Designing a minibinder against PhnB protein

The binder covered a largely hydrophobic surface of PhnB protein, where methionine, leucine, proline and aromatic side chains from loops, strands and helical turns lay alongside a few polar and acidic groups.

Target sequence: MFVPKSIVSESTFQLTESPLFIPPVTPQLCVIKPDLIQTSKNMASISSYLTFSGNCLEAMTFYKECLGGELVLQTVGESPLAAFMPSHMKHYVLNSTLTNDTLVLMGSDMVPETGLSHGNSISMMLRCNSEEQARTYYSRLATDGVPTHPLEDTFWGAVFGDLTDKFGNHWLLYFEKKSNA

Starting binder, 68 residues: QKVKYSDYQWLIIANFYLDNQREFKRKAHDEGKRKEYTRESRRFFLGYGFSDEAIDYLMEIMFILAAQ

Co-folded model of the target and the binder:
């Protein structure tokens, strides 16, 4: 359960800082028209493929708990080659896929010798179906992570926030309300 | 000398077998097909720092496992 500290100090700053803290509209407007990208049977698809450094099993289990769906994975310990491999690698994930009707999330512990870097240029966008879903996913994904921009109402009638989860992956959560809602 | 592989090299080996297990099973009982598959696979493993000797041993192990 989370109690936002903003309740205590909200009234003082909101009145005086309104013009200076107008949310940026351009990035959200660029995302508003995703239906211009129609699926075609001749088009390639894109999926998220997350890389972890030995903790993929924990991470993908966490994402299943947050988002729901079916998680299928294969570990080193399940391989016929496991007897020839170092024992510390038993829980390493060779491949995994979390799926439901609307998302595909893949992950593995296939970290090349150059190492793992999360960077700051890619985020996974969750387009939610309700404000309640957005709040639930945000709260779950942000557990032990960094709620970089708390989930909040926008002036154009959406709910938006972003976060970095406890595994270092970046998420945007968005719910667009109907114009007459 | 004992041959040591990095964790990444071990993951490459495990994924190669997993992705190609059907090929190993199909070819395991034909010496000519085993030699051909080893030759075809050599460039892949060389790209991850395996020696020629290591490749020969690993491919033999994978054929043995698939034949069981």
């Amino acid at each position: 359960m989370f109690v936002p500290k903003s309740i205590v100090s909200e009234s003082t700053f909101q009145l005086t800082e309104s013009p200076l803290f107008i949310p940026p509209v351009t990035p959200q407007l660029c995302v508003i028209k995703p239906d211009l990208i129609q699926t075609s049977k001749n088009m390639a698809s894109i999926s998220s493929y997350l890389t972890f450094s030995g903790n993929c099993l924990e991470a993908m289990t966490f994402y299943k708990e947050c988002l729901g769906g079916e998680l299928v994975l294969q570990t080193v310990g399940e391989s016929p080659l496991a007897a020839f491999m170092p024992s510390h690698m038993k829980h390493y994930v060779l491949n995994s896929t979390l799926t439901n009707d609307t998302l595909v999330l893949m992950g593995s512990d296939m970290v090349p010798e150059t190492g793992l870097s999360h960077g700051n240029s890619i985020s996974m966008m969750l387009r939610c179906n309700s404000e309640e879903q957005a709040r639930t996913y945000y709260s779950r994904l942000a557990t032990d992570g960094v709620p970089t921009h708390p989930l909040e109402d926008t002036f154009w009638g959406a709910v938006f926030g972003d976060l970095t989860d406890k595994f270092g992956n970046h998420w945007l959560l968005y719910f667009e309300k109907k114009s007459n809602a | 000398q004992k041959v040591k592989y990095s964790d990444y090299q071990w993951l490459i080996i495990a994924n190669f077998y997993l992705d190609n297990q059907r090929e190993f099973k199909r070819k395991a009982h034909d010496e000519g097909k085993r030699k051909e598959y080893t030759r075809e696979s050599r460039r892949f493993f060389l790209g991850y720092g395996f020696s020629d000797e290591a490749i020969d041993y690993l491919m033999e192990i994978m054929f043995i496992l698939a034949a069981q």

All structures were predicted, and effects on binding were computed from them rather than measured. The binder met the target mainly through helices 1 and 3. Each candidate was a mutation of the best design so far, the incumbent, and was compared with it.

1. I13K was predicted to bind far worse. The binder's Ile13, in helix 1, had only grazed the target's Leu81. The lysine variant could not be placed reliably on the target, so its contacts were unknown, but a charge beside this nonpolar patch was plausibly costly.

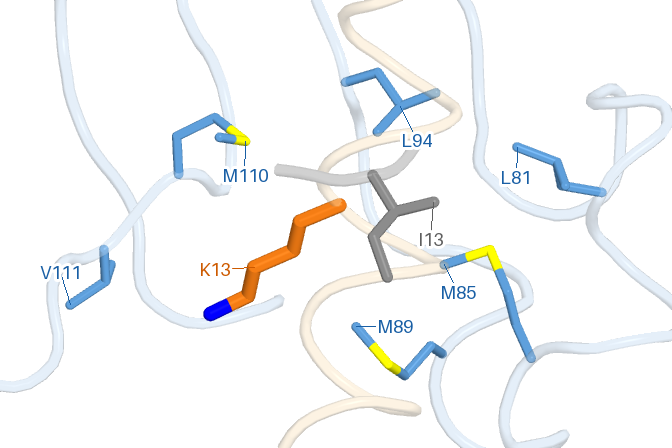
I13K laid onto the earlier pose, with the old side chain gray, the new one orange and target residues, including Leu81 and Met85, blue. The close-ups each come from a single predicted structure, whose polar contacts are dashed; the text goes by what most predictions agree on, which may be fewer bonds.

2. I61V left the modelled interface about the same. Both side chains rested against the target's Phe84 from helix 3, suggesting that isoleucine's extra carbon added little. The starting design remained the incumbent.

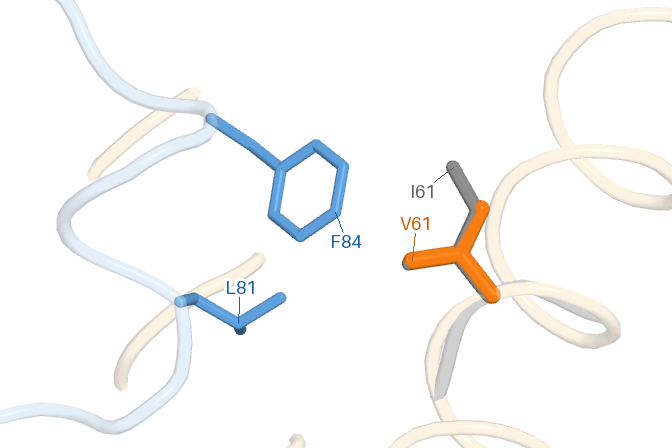
I61V near the target's Leu81 and Phe84, with the old binder laid onto the new pose.

3. With L65V, the modelled interface improved. Valine at this helix 3 position met the target's Pro80, Leu81 and Phe84, just as leucine had. The unchanged partners did not explain the gain, though the shorter side chain may have fitted them more comfortably. The mutation was carried forward.

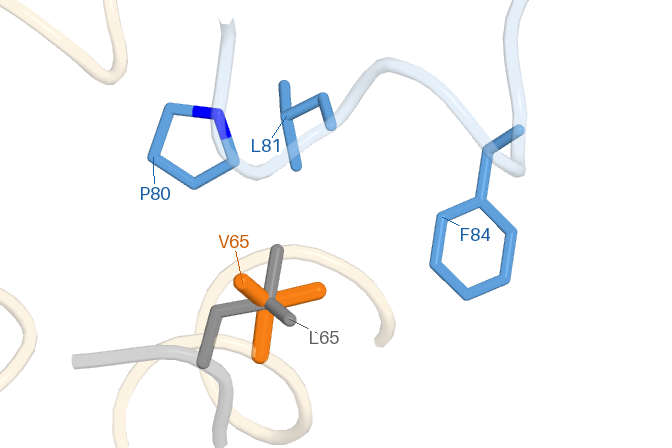
L65V beside the target's Pro80, Leu81 and Phe84.

4. The D7V candidate was predicted to bind worse. In helix 1, the binder's Asp7 had hydrogen-bonded to the target's His88 and Tyr92 while touching Met89. Valine still lay against Met89 and Tyr92, but its side chain could not form hydrogen bonds, and the binder shifted. Losing those polar links probably caused the decline.

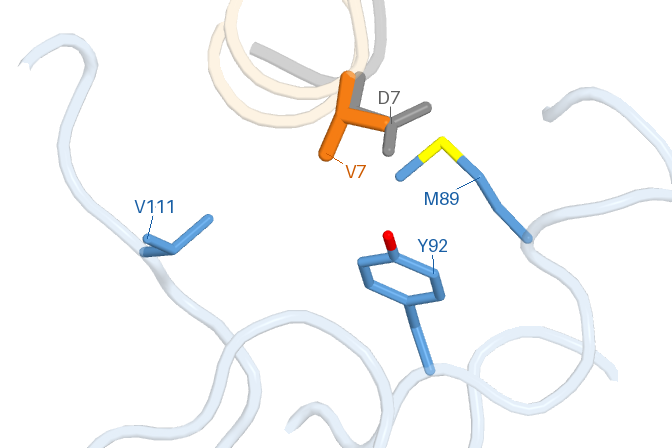
D7V near the target's Met89, Tyr92 and Val111, with the old binder laid onto the new pose.

5. The modelled interface deteriorated with L11Y. The binder's Leu11, in helix 1, had nestled among the target's Met89, Tyr92, Asp109 and Met110. Tyrosine kept these partners, reached Leu94 and hydrogen-bonded to the Asp109 backbone. However, the binder's Asp7 lost its hydrogen bond and packing with Tyr92 while settling against the target's His88. The larger ring may have disturbed more than it added.

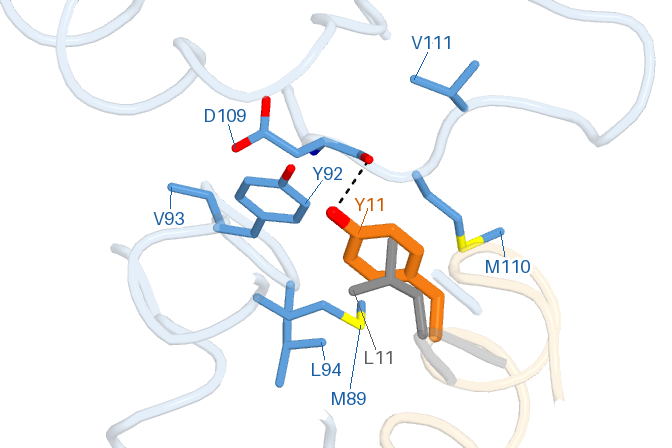
L11Y among the target's Met89, Tyr92, Leu94, Asp109 and Met110.

6. L11A was predicted to bind about as well as the incumbent. Alanine gave up leucine's partners and touched only the target's Val111. The binder moved, losing hydrogen bonds to the target's Glu113 and Tyr92, while its Ile13 and Tyr17 reached the target's Phe84 and its Ala14 reached Leu81. This new packing may have offset the losses. Leucine was retained.

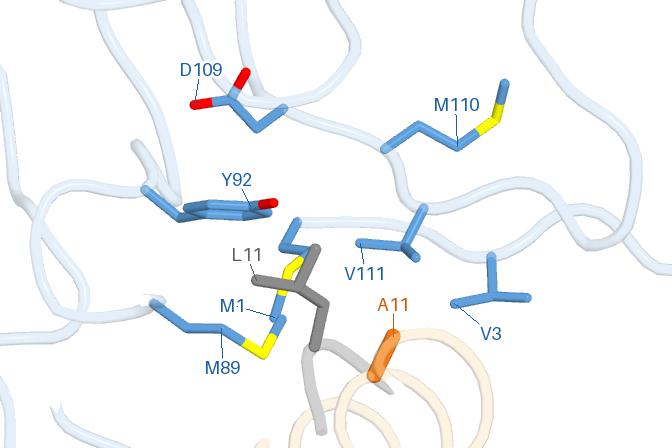
L11A with the target's Met89, Tyr92, Met110 and Val111.

7. I13M was predicted to bind better. Where isoleucine had merely brushed the target's Leu81, methionine packed against both Leu81 and Met85. Elsewhere, the binder's Asp7 gained packing with the target's His88, and the binder's Met62 left Leu81. Given the lysine result, a long, flexible side chain seemed useful here provided it was nonpolar. The incumbent became L65V+I13M.

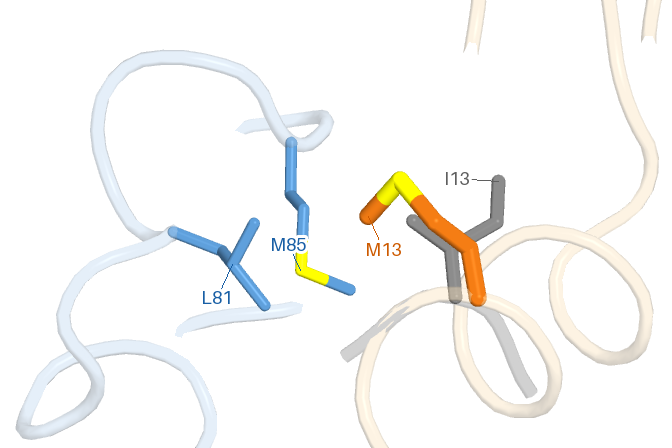
I13M beside the target's Leu81 and Met85.

8. Q21M made the modelled interface deteriorate. The binder's Gln21, in helix 1, had lightly touched the target's Pro80, whereas methionine found no lasting partner. The binder shifted, and its Met62 returned to the target's Leu81. These contacts gave no clear explanation, though a polar residue may have suited the interface rim better.

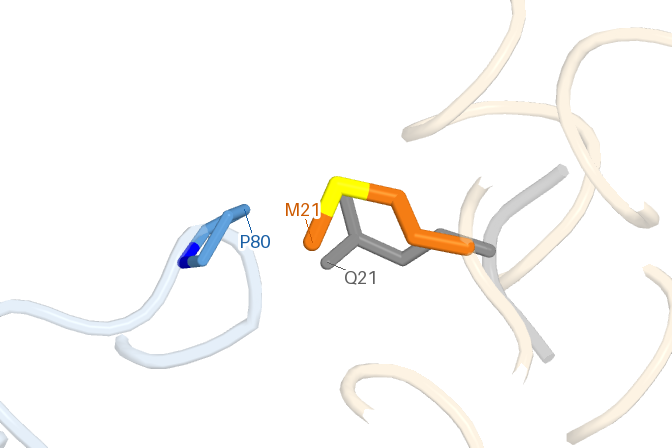
Q21M near the target's Pro80.

9. Predicted binding hardly changed with L18F. The binder's Leu18, in helix 1, had skimmed the target's Gln74, Pro80 and Leu94. Phenylalanine made fuller contact, with Gln74, Ser79, Leu81 and Leu94, but the binder's neighbouring Tyr17 lost Pro80. The exchange apparently balanced out, and the mutation was not kept.

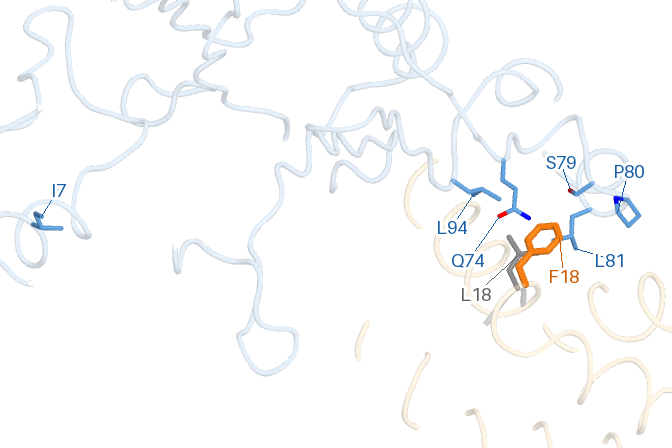
L18F among the target's Gln74, Ser79, Pro80, Leu81 and Leu94.

10. After I12F, the modelled interface held roughly level. Both residues leaned on the target's Met110 from helix 1. The binder's Leu18 and Ile64 gained contact with the target's Pro80 and Phe84, respectively. Meanwhile, its Asp7 lost packing with the target's His88, and its Tyr8 with Val111 and Pro112. The added bulk seemed only to redistribute contacts, and isoleucine stayed.

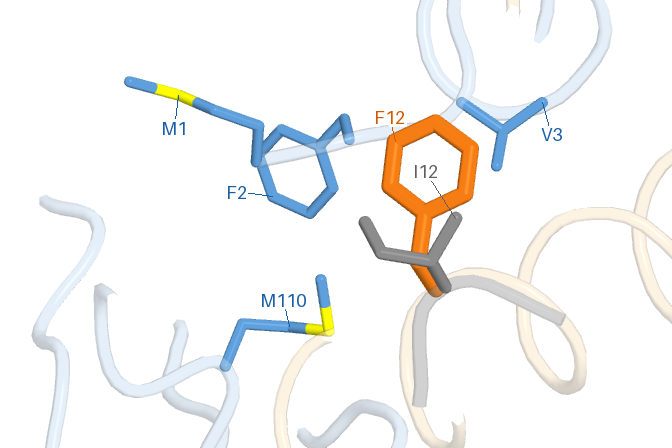
I12F near the target's Met1, Phe2, Val3 and Met110.

11. S6D was predicted to bind worse. The binder's Ser6, in the loop before helix 1, had hydrogen-bonded to the target's Glu113, while aspartate made no stable contact. A hydroxyl able to donate a hydrogen bond had become a carboxylate, which probably also repelled the glutamate.

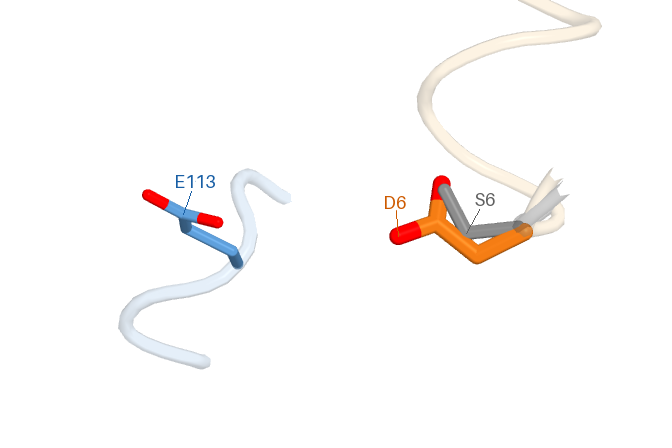
S6D beside the target's Glu113.

12. Y8M made little difference to predicted binding. In helix 1, the binder's Tyr8 had lain along the target's Met110, Val111, Pro112 and Glu113. Methionine kept only Met110, while the binder's Leu18 gained the target's Pro80. The ring's broad contact may have mattered less than its extent suggested. The incumbent stood.

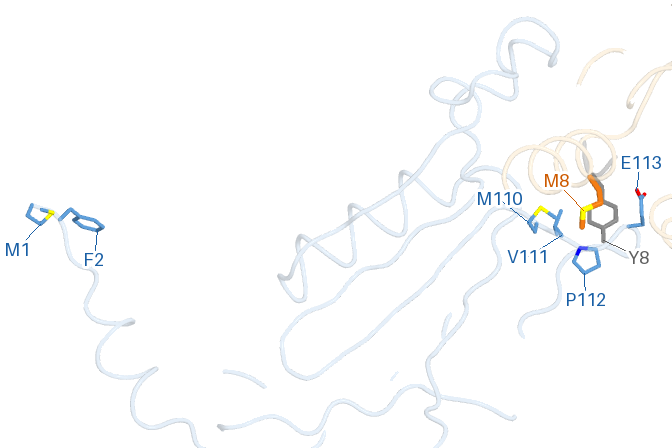
Y8M alongside the target's Met110, Val111, Pro112 and Glu113.

13. With L58A, the modelled interface improved greatly. Neither leucine nor alanine at this helix 3 position touched the target consistently, so the effect appeared indirect. The binder's Leu18 gained the target's Pro80 and its Met62 regained Leu81, while its Met13 lost Leu81 and Met85. A smaller side chain may have let the helices settle differently, although these exchanges did not explain so large a gain. The mutation joined the incumbent.

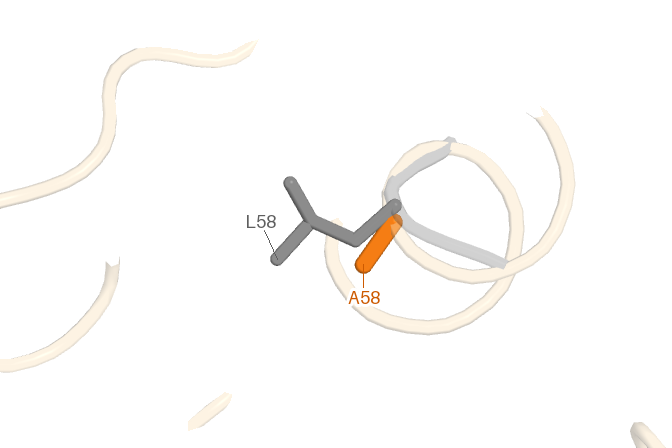
L58A with the old binder laid onto the new pose and no target residue close enough to draw.

14. The L11I candidate was predicted to bind worse. Isoleucine preserved leucine's contacts with the target's Met89, Leu94 and Met110, but traded Tyr92 for Asp109. Branching nearer the backbone may have fitted poorly. Since tyrosine had also hurt and alanine had been tolerated, ill-fitting bulk seemed costlier here than missing bulk.

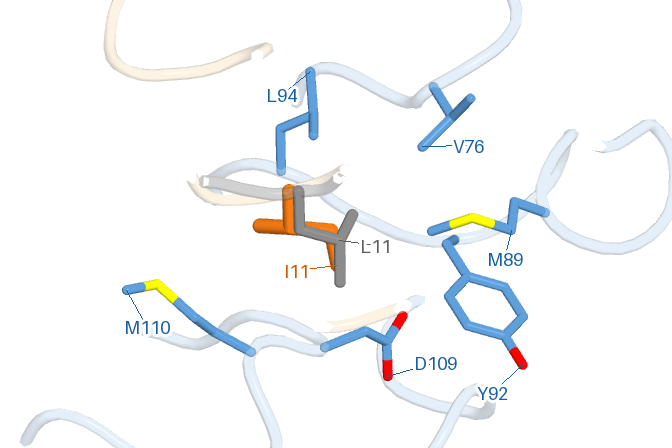
L11I among the target's Met89, Tyr92, Leu94, Asp109 and Met110.

15. Q21E left predicted binding essentially unchanged. The binder shifted, but glutamate, like glutamine, only grazed the target's Pro80. Together with the methionine result, this was consistent with a preference for polar side chains at the rim. Glutamine was retained.

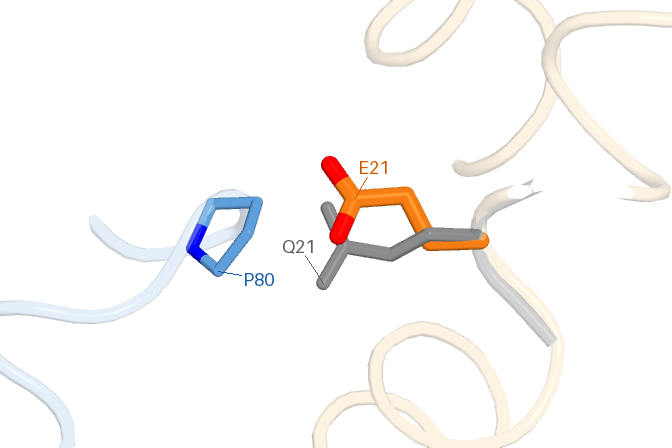
Q21E near the target's Pro80, with the old binder laid onto the new pose.

16. The modelled interface was much the same with D19E. Neither acidic residue made lasting contact with the target from this helix 1 position, so lengthening the side chain presumably had little to alter. The mutation was not adopted.

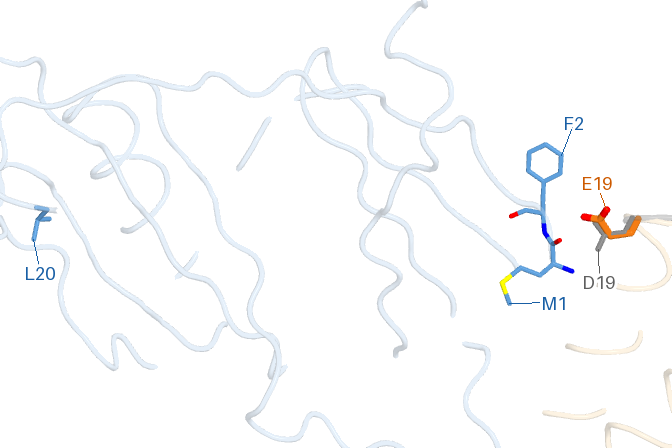
D19E with the target's Met1, Phe2 and Leu20.

The best design overall was I13M+L58A+L65V, which had a confidently modelled interface and was predicted to bind far better than the start.

Final sequence: QKVKYSDYQWLIMANFYLDNQREFKRKAHDEGKRKEYTRESRRFFLGYGFSDEAIDYAMEIMFIVAAQ

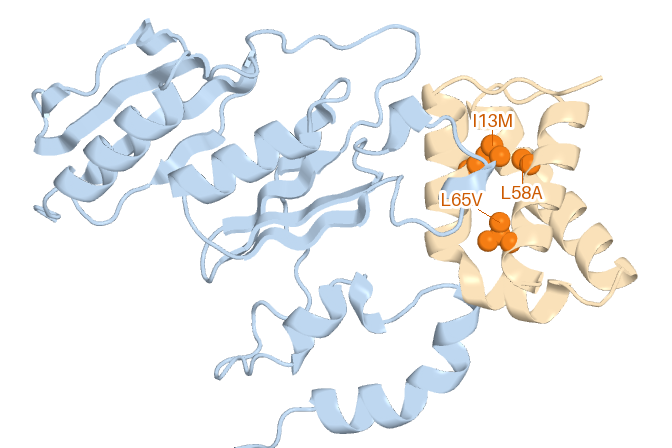
The whole final complex, with the target pale blue, the binder pale orange and the side chains changed by I13M+L58A+L65V as orange spheres.

Against this target, the predictions favored hydrophobic packing supported by specific hydrogen bonds. In binder helix 1, nonpolar Trp10, Leu11 and Ala14 covered the target around Met85, Met89 and Leu94, while the binder's Tyr17 and Leu18 met the region around Pro80. From helix 3, Ile61, Met62 and a compact Val65 covered the target's Leu81 and Phe84. The binder's hydrogen bonds ran from Ser6 to the target's Glu113, from Asp7 to His88 and Tyr92, and from Asn15 to the Leu94 backbone. Several of these binder residues, including Trp10 and Asn15, were never varied.

The predictions also favored a small residue at binder position 58, a polar one at 21 and methionine at 13, although that methionine's direct contacts did not persist. They disfavored lysine at 13, aspartate at 6, valine at 7, methionine at 21, and tyrosine or isoleucine at 11, and gave no clear reward for aromatic bulk at 12 or 18.